A phenylalanine lies midway along a largely helical site on SKP1-like protein 1A from Phalaenopsis equestris, with aliphatic side chains on one side and a mixed patch of methionine, tyrosine and aspartate on the other. The binder is a three-helix miniprotein of 64 residues. All structures and binding changes here come from computation, not the bench.

Target sequence: MEVKMASYERRKVTLKSSDGEEFLVEEAVAMESRMICYMIWDGLAGDVIELPGVKGKFLSMIIDFCKKRVAWAAGGDGTLEGLKSDFVKVDLGTLIHLSAASFCLKTNDLVDLTSQTLANRIQGKTIEEICRALNPEE

Starting binder: MSLSSESAKEFAKKIKNALKSFLESRFDDSDEYYRKYAAKMDVDSIVKAMRKILIKVAEEEKKQ

Predicted starting complex, target first:
């Protein structure tokens, strides 16, 4: 008797970013995004799921978190809070991009996490400091 | 930290709520909306709007 459930659970999809980077991931990892779930469910996604609004830099960071979350949920080491803390250890400019990308992809709790972290980090800053941090000219 | 410890928490909450409210008000949470918008979503445009919201809420908080 073959284990067809294991074959289904190991299915892979390719995520293609707006700037053409491709990421081969397990379907379970990709489905941490509600948007990708809908695309797969409706048959709109072929073997390649195009994400024309998300650059590869930010997509790779979201994928990395989703991989770790799936591994953690399957009994892996560490804590969910630790994974979240690591995800947001980035500069403010990157963080706002991650927040917007997380919203577009509807990834588990990342919108909440990034929004709260943004709020915490701009607390106490001058308006000039916020503008510089959110939109560095170089 | 000063007496503003609770004030700091409230400020962070205002920022978080403003960002989430903006994002949620721009997009319907229905399956049909996500299918329609998947190919058209522009993260850079959303980032620009979020910057403006963050600055505006910070300005309003400092007026108090």
């Amino acid at each position: 008797m073959e284990v067809k459930m294991a074959s289904y659970e190991r299915r892979k999809v390719t995520l293609k970013s707006s700037d053409g980077e491709e990421f081969l991931v397990e379907e379970a990892v990709a489905m941490e995004s509600r948007m990708i779930c809908y695309m797969i469910w409706d048959g709109l996604a072929g073997d390649v799921i195009e994400l024309p609004g998300v650059k590869g830099k930010f997509l790779s960071m979201i994928i990395d978190f989703c991989k770790k979350r799936v591994a953690w949920a399957a009994g892996g080491d560490g804590t969910l809070e630790g994974l979240k803390s690591d995800f947001v250890k980035v500069d403010l400019g990157t963080l706002i991009h991650l927040s917007a990308a997380s919203f577009c992809l509807k990834t588990n709790d990342l919108v909440d996490l990034t929004s709260q972290t943004l709020a915490n980090r701009i607390q106490g800053k001058t308006i000039e400091e916020i503008c510089r941090a959110l939109n560095p000219e170089e | 930290m000063s007496l503003s410890s609770e004030s700091a928490k409230e400020f962070a909450k205002k920022i978080k709520n403003a960002l989430k409210s903006f994002l949620e008000s721009r997009f319907d949470d229905s399956d049909e909306y996500y299918r329609k918008y998947a190919a058209k979503m522009d993260v850079d445009s959303i980032v620009k709007a979020m910057r403006k919201i963050l600055i505006k809420v910070a300005e309003e908080e400092k007026k108090q």

That phenylalanine is the target's Phe103. Initially, binder helix 1 runs from it past Leu118 and Ala119 to Gln123, helix 2 meets Met35, Tyr38 and Asp42, and helix 3 stretches from Gly53 across Ile96 to Ile127. Mutations are always in the binder, and each round is compared with the parent, the best design so far.

Round 1, Lys20→Gln + Arg51→Ser, leaves predicted binding unchanged. Arg51 rests on the target's Leu134 and hydrogen bonds to its backbone, whereas serine scarcely reaches it, so that bond looks dispensable. Gln20 only grazes the target.

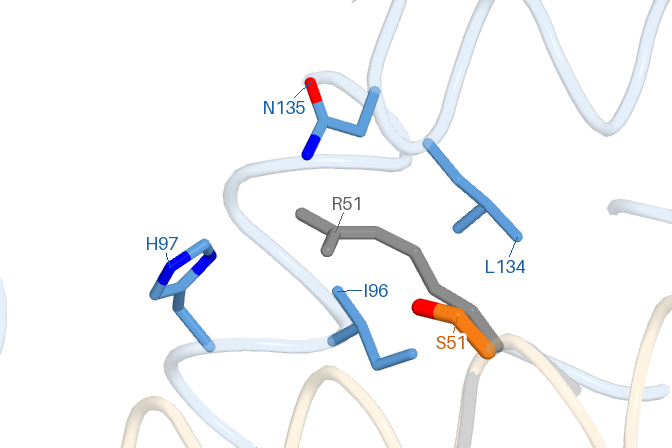
Arg51→Ser near target Ile96 and Leu134, with the old side chain gray, the new one orange and target residues blue. These views use one predicted model apiece and draw its polar contacts as dashes; some don't hold up in repeat predictions, and the text doesn't count them.

In round 2, Phe11→Ile makes no predicted difference. Isoleucine keeps the ring's contacts with target Ile122 and Gln123 and adds Ala119, suggesting that aromaticity is unnecessary here.

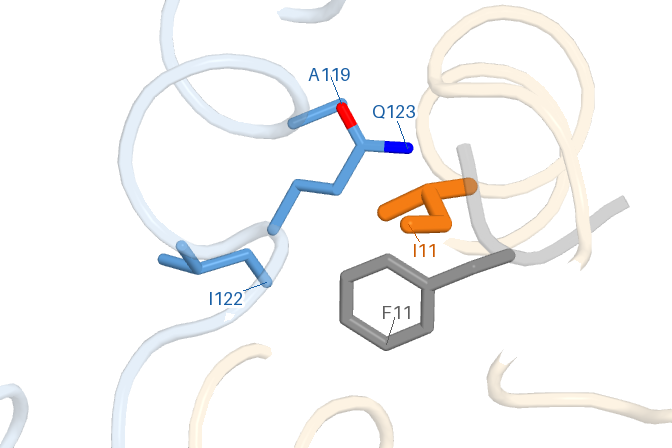
Phe11→Ile beside target Ala119, Ile122 and Gln123.

Phe11→Tyr + Ala39→Gln, round 3, is also neutral in the model. Tyrosine sits against the same target residues as phenylalanine, and Gln39 reaches the target's Met39 without evident benefit.

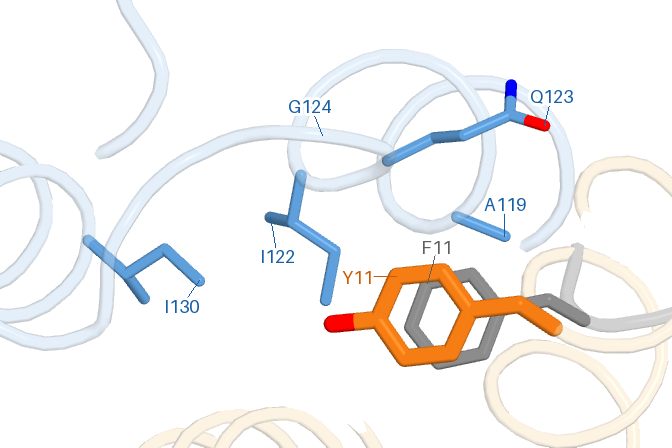
Phe11→Tyr beside target Ile122 and Gln123.

Round 4 tries Lys20→Thr + Arg35→Tyr, and the prediction holds level. Position 35 trades a salt bridge with target Asp42 for packing against Leu44, perhaps an even exchange. Thr20, like the lysine, has no stable partner.

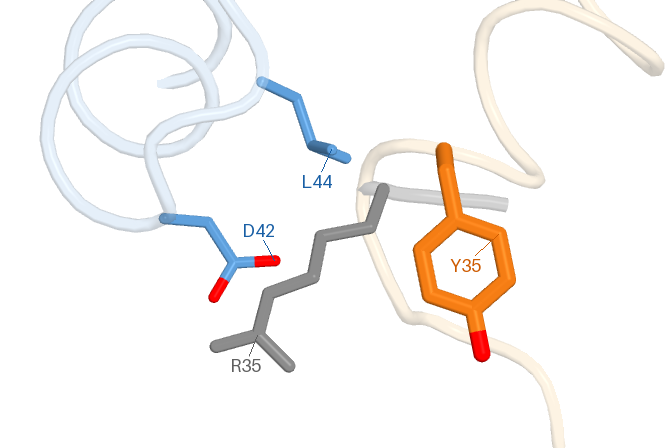
Arg35→Tyr near target Asp42 and Leu44.

With Leu23→His in round 5, predicted binding stays put. Both side chains lie against the target's Phe103, so this contact appears to tolerate a more polar ring.

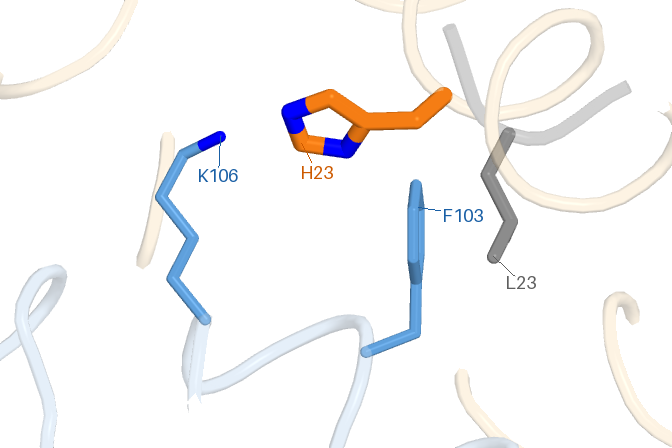
Leu23→His near target Phe103 and Lys106.

Asp29→Val in round 6 has no predicted effect. Neither version of this loop residue holds a contact with the target.

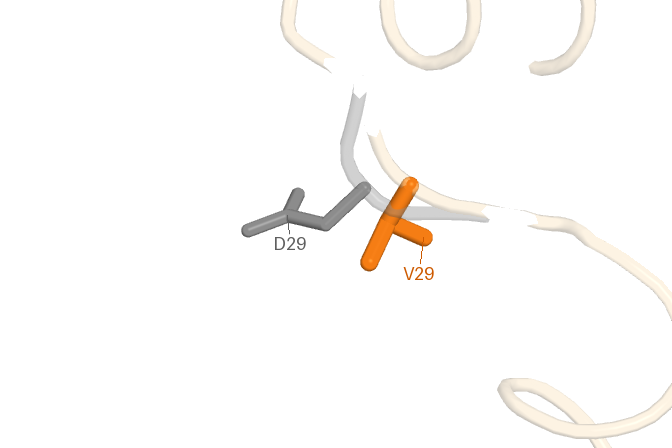
Asp29→Val, with no target residue close enough to draw.

Round 7, Val47→Ala + Lys62→Gln, brings a predicted gain and becomes the parent. Alanine gives up target Ile96 but keeps His97, while the binder's Leu54 picks up Ile96 and its Asp44 hydrogen bonds to His97. Where Lys62 only brushed target Ile127, glutamine lies against it and bonds to the Lys125 backbone. Either closer seating of helix 3 or the new bond could be responsible.

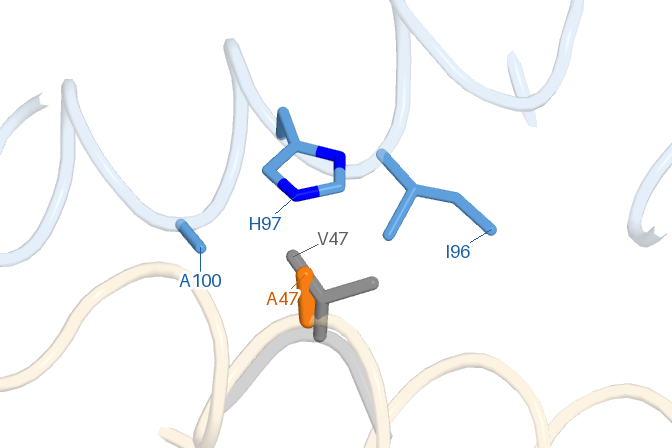
Val47→Ala beside target Ile96, His97 and Ala100.

Round 8 combines Lys20→Ile + Tyr34→Asp + Met41→Glu, for no predicted change. Position 20 swaps the salt bridge it makes with target Asp112 in this parent for contact with Ser115, and Asp34 gains a backbone hydrogen bond to Lys106. Glu41 largely abandons methionine's packing on target Met35 and Cys104. These effects may cancel.

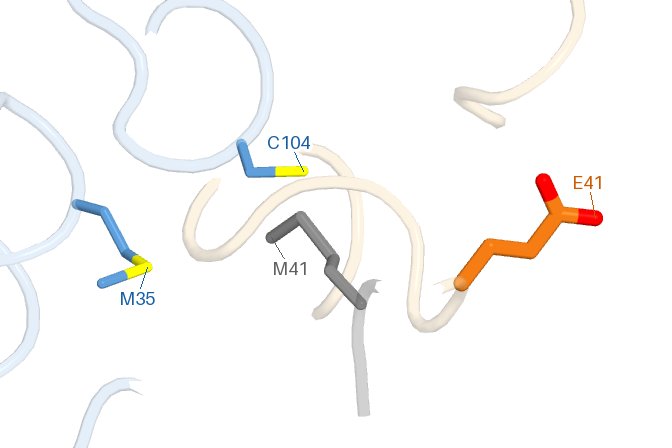
Met41→Glu near target Met35 and Cys104.

Ala8→Val + Val57→Ile in round 9 comes out even with the parent in the prediction. Valine adds target Asn120 to alanine's contact with Gln123, while position 57 stays unengaged. The extra bulk seems merely tolerated.

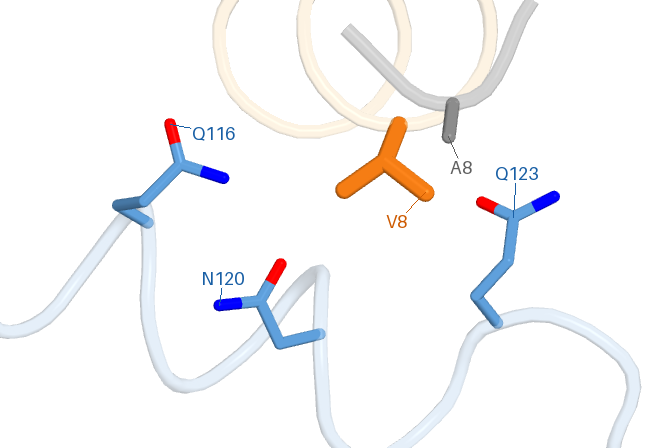
Ala8→Val near target Asn120 and Gln123.

In round 10, Phe11→Lys + Lys40→Pro + Arg51→Lys gives a predicted gain, and all three are kept. Lys11 retains target Ile122, adds Ala119 and hydrogen bonds to Gln123, a sensible use of a greasy stem with a polar tip. Lys51 loses the backbone bond to Leu134 but lies against both it and Ile96, and position 40 has no lasting contact before or after. The whole binder shifts, gaining a salt bridge from Lys36 to target Asp42 and losing bonds to Gly53, Lys55 and His97, so the credit cannot be divided.

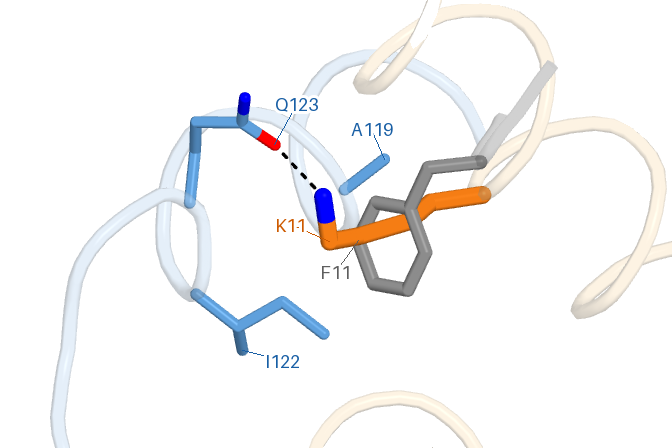
Phe11→Lys beside target Ala119, Ile122 and Gln123.

Round 11 makes the single mutation Ala12→Ser, a predicted loss. Serine keeps alanine's contact with target Gln116 and adds a hydrogen bond to its backbone, but the binder's Lys11 lets go of Ile122 and Gln123, and its Ile15 leaves Leu118. The hydroxyl probably disturbs how helix 1 sits.

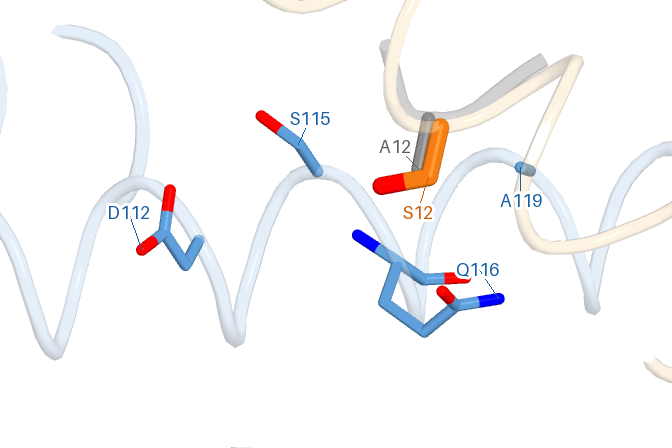
Ala12→Ser near target Ser115, Gln116 and Ala119.

Ser30→Glu + Arg35→Asn, round 12, yields a predicted gain and is carried forward. Neither position holds the target in the parent or the mutant, and the binder's Ala47 loses His97. The contacts do not explain this one.

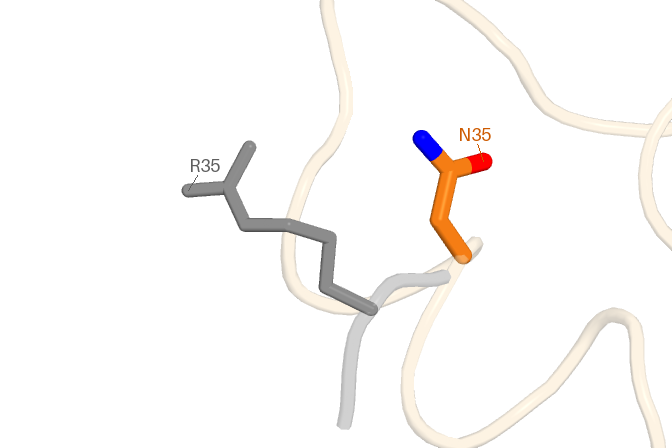
Arg35→Asn, with no target residue within drawing range.

For Ile15→Met + Ala58→Trp in round 13, the predicted loss is large. Position 15 exchanges target Leu118 for Ile122, and tryptophan presses on Ile122, Ile127 and Ile130, where alanine hardly made contact. The binder's Lys11 again loses Ile122 and its bond to Gln123. Crowding around Ile122 is plausible, though either mutation could be at fault.

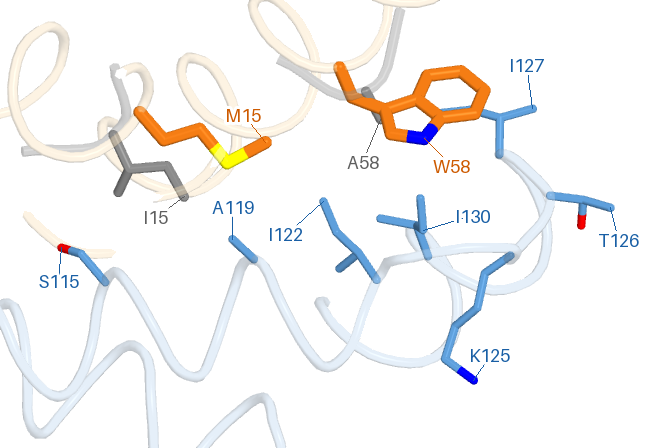
Ala58→Trp and Ile15→Met around target Ala119, Ile122, Ile127 and Ile130.

Round 14, Met50→Gln, produces a predicted gain and sets a new parent. Glutamine preserves methionine's packing against target Ile96 and Leu118 and adds a hydrogen bond to Ser99. A similarly sized side chain that also satisfies a hydroxyl among hydrophobic neighbours is the likely advantage.

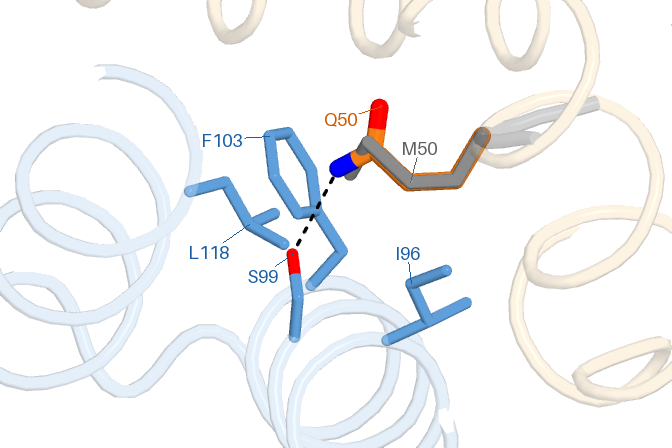
Met50→Gln among target Ile96, Ser99, Phe103 and Leu118.

A predicted loss follows Leu19→Phe + Tyr37→Met + Glu59→Met in round 15. In the parent, Tyr37 nestles among target Met35, Tyr38, Met39, Asp42 and Leu44, hydrogen bonding to Asp42 and the Tyr38 backbone. Methionine keeps only Met35 and adds Lys106, and the binder's Lys36 loses its salt bridge. Phe19 adds target Leu118 to Phe103, and Met59 stays on Ile127, so removing the tyrosine is the leading suspect, though it is not tested alone.

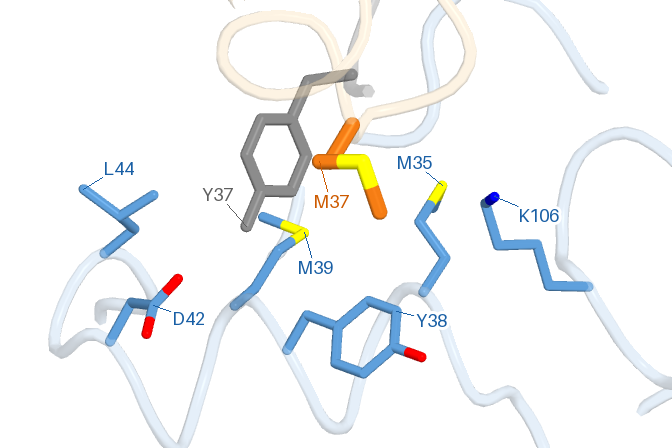
Tyr37→Met near target Met35, Tyr38, Asp42 and Lys106.

Round 16, Ala12→Ser + Ala39→Ser, is a predicted loss. Ser12 again bonds to the target's Gln116 backbone and Ser39 newly touches Cys104, while the binder's Tyr37 loses Met35 and its bond to Tyr38. Given round 11, Ser12 may be enough to account for it.

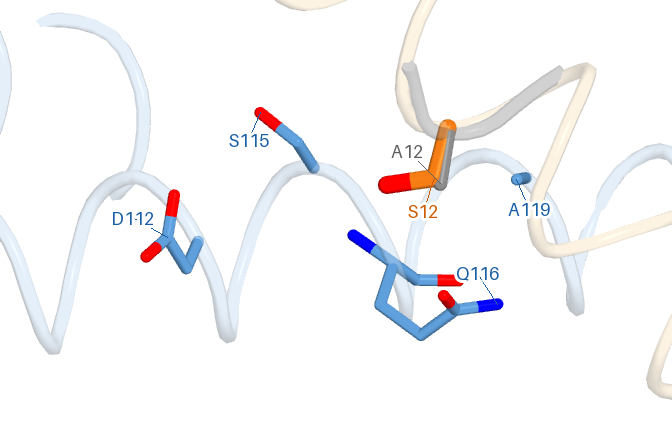
Ala12→Ser beside target Gln116 and Ala119.

Lys11→Phe + Ala12→Ser in round 17 results in a large predicted loss. Ser12 behaves as before, and phenylalanine covers target Ala119, Ile122 and Gln123 but cannot make lysine's hydrogen bond. The drop exceeds those in the other Ser12 designs, hinting that Lys11 matters in this pose.

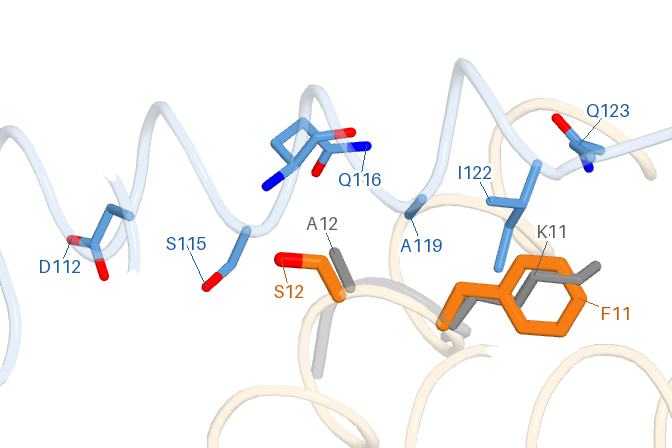
Lys11→Phe and Ala12→Ser along target Gln116, Ala119, Ile122 and Gln123.

In round 18, Ala12→Lys carries a large predicted loss. The long side chain leaves target Gln116 for Asn120 and Gln123, while the binder's Lys11 loses Ile122 and its hydrogen bond, and Ile15 slides off Leu118. As with serine, outgrowing alanine seems to unseat the helix.

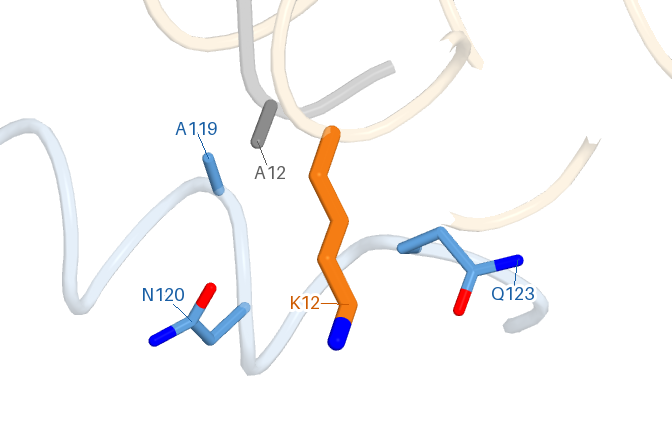
Ala12→Lys near target Ala119, Asn120 and Gln123.

The best design is therefore the one from round 14, carrying Phe11→Lys + Ser30→Glu + Arg35→Asn + Lys40→Pro + Val47→Ala + Met50→Gln + Arg51→Lys + Lys62→Gln. Its modelled interface is confident, and its predicted gain over the start is large.

Final binder: MSLSSESAKEKAKKIKNALKSFLESRFDDEDEYYNKYAAPMDVDSIAKAQKKILIKVAEEEQKQ

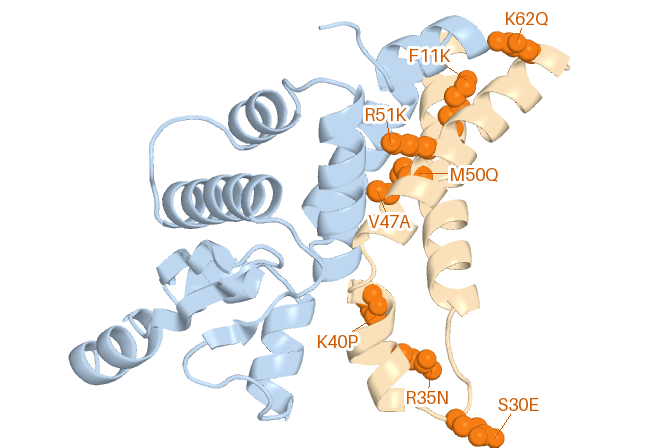
The final complex, with the target pale blue, the binder pale orange and side chains that differ from the start as orange spheres.

For this target, the predictions favor close hydrophobic packing with a few well-placed polar groups. On binder helix 1, that means Lys11 reaching Gln123, a small Ala12 against Gln116, Ile15 on Leu118 and Ala119, and Leu19 on Phe103, with Lys16 pairing with Asp112. On helix 2, they favor Tyr37 in the patch around the target's Met35 and Tyr38, with Lys36 bridging to Asp42. On helix 3, the clearest preference is Gln50, which packs like methionine while bonding to Ser99. Around it, binder Val43 and Ile46 cover Ala100, Lys51 and Leu54 cover Ile96, and Gln62 rests on Ile127.

The predictions argue against serine or lysine at binder position 12 and, less certainly, against replacing Tyr37 or combining Met15 with a bulky Trp58. An added contact or hydrogen bond is worth little if it displaces the neighbours already holding the target.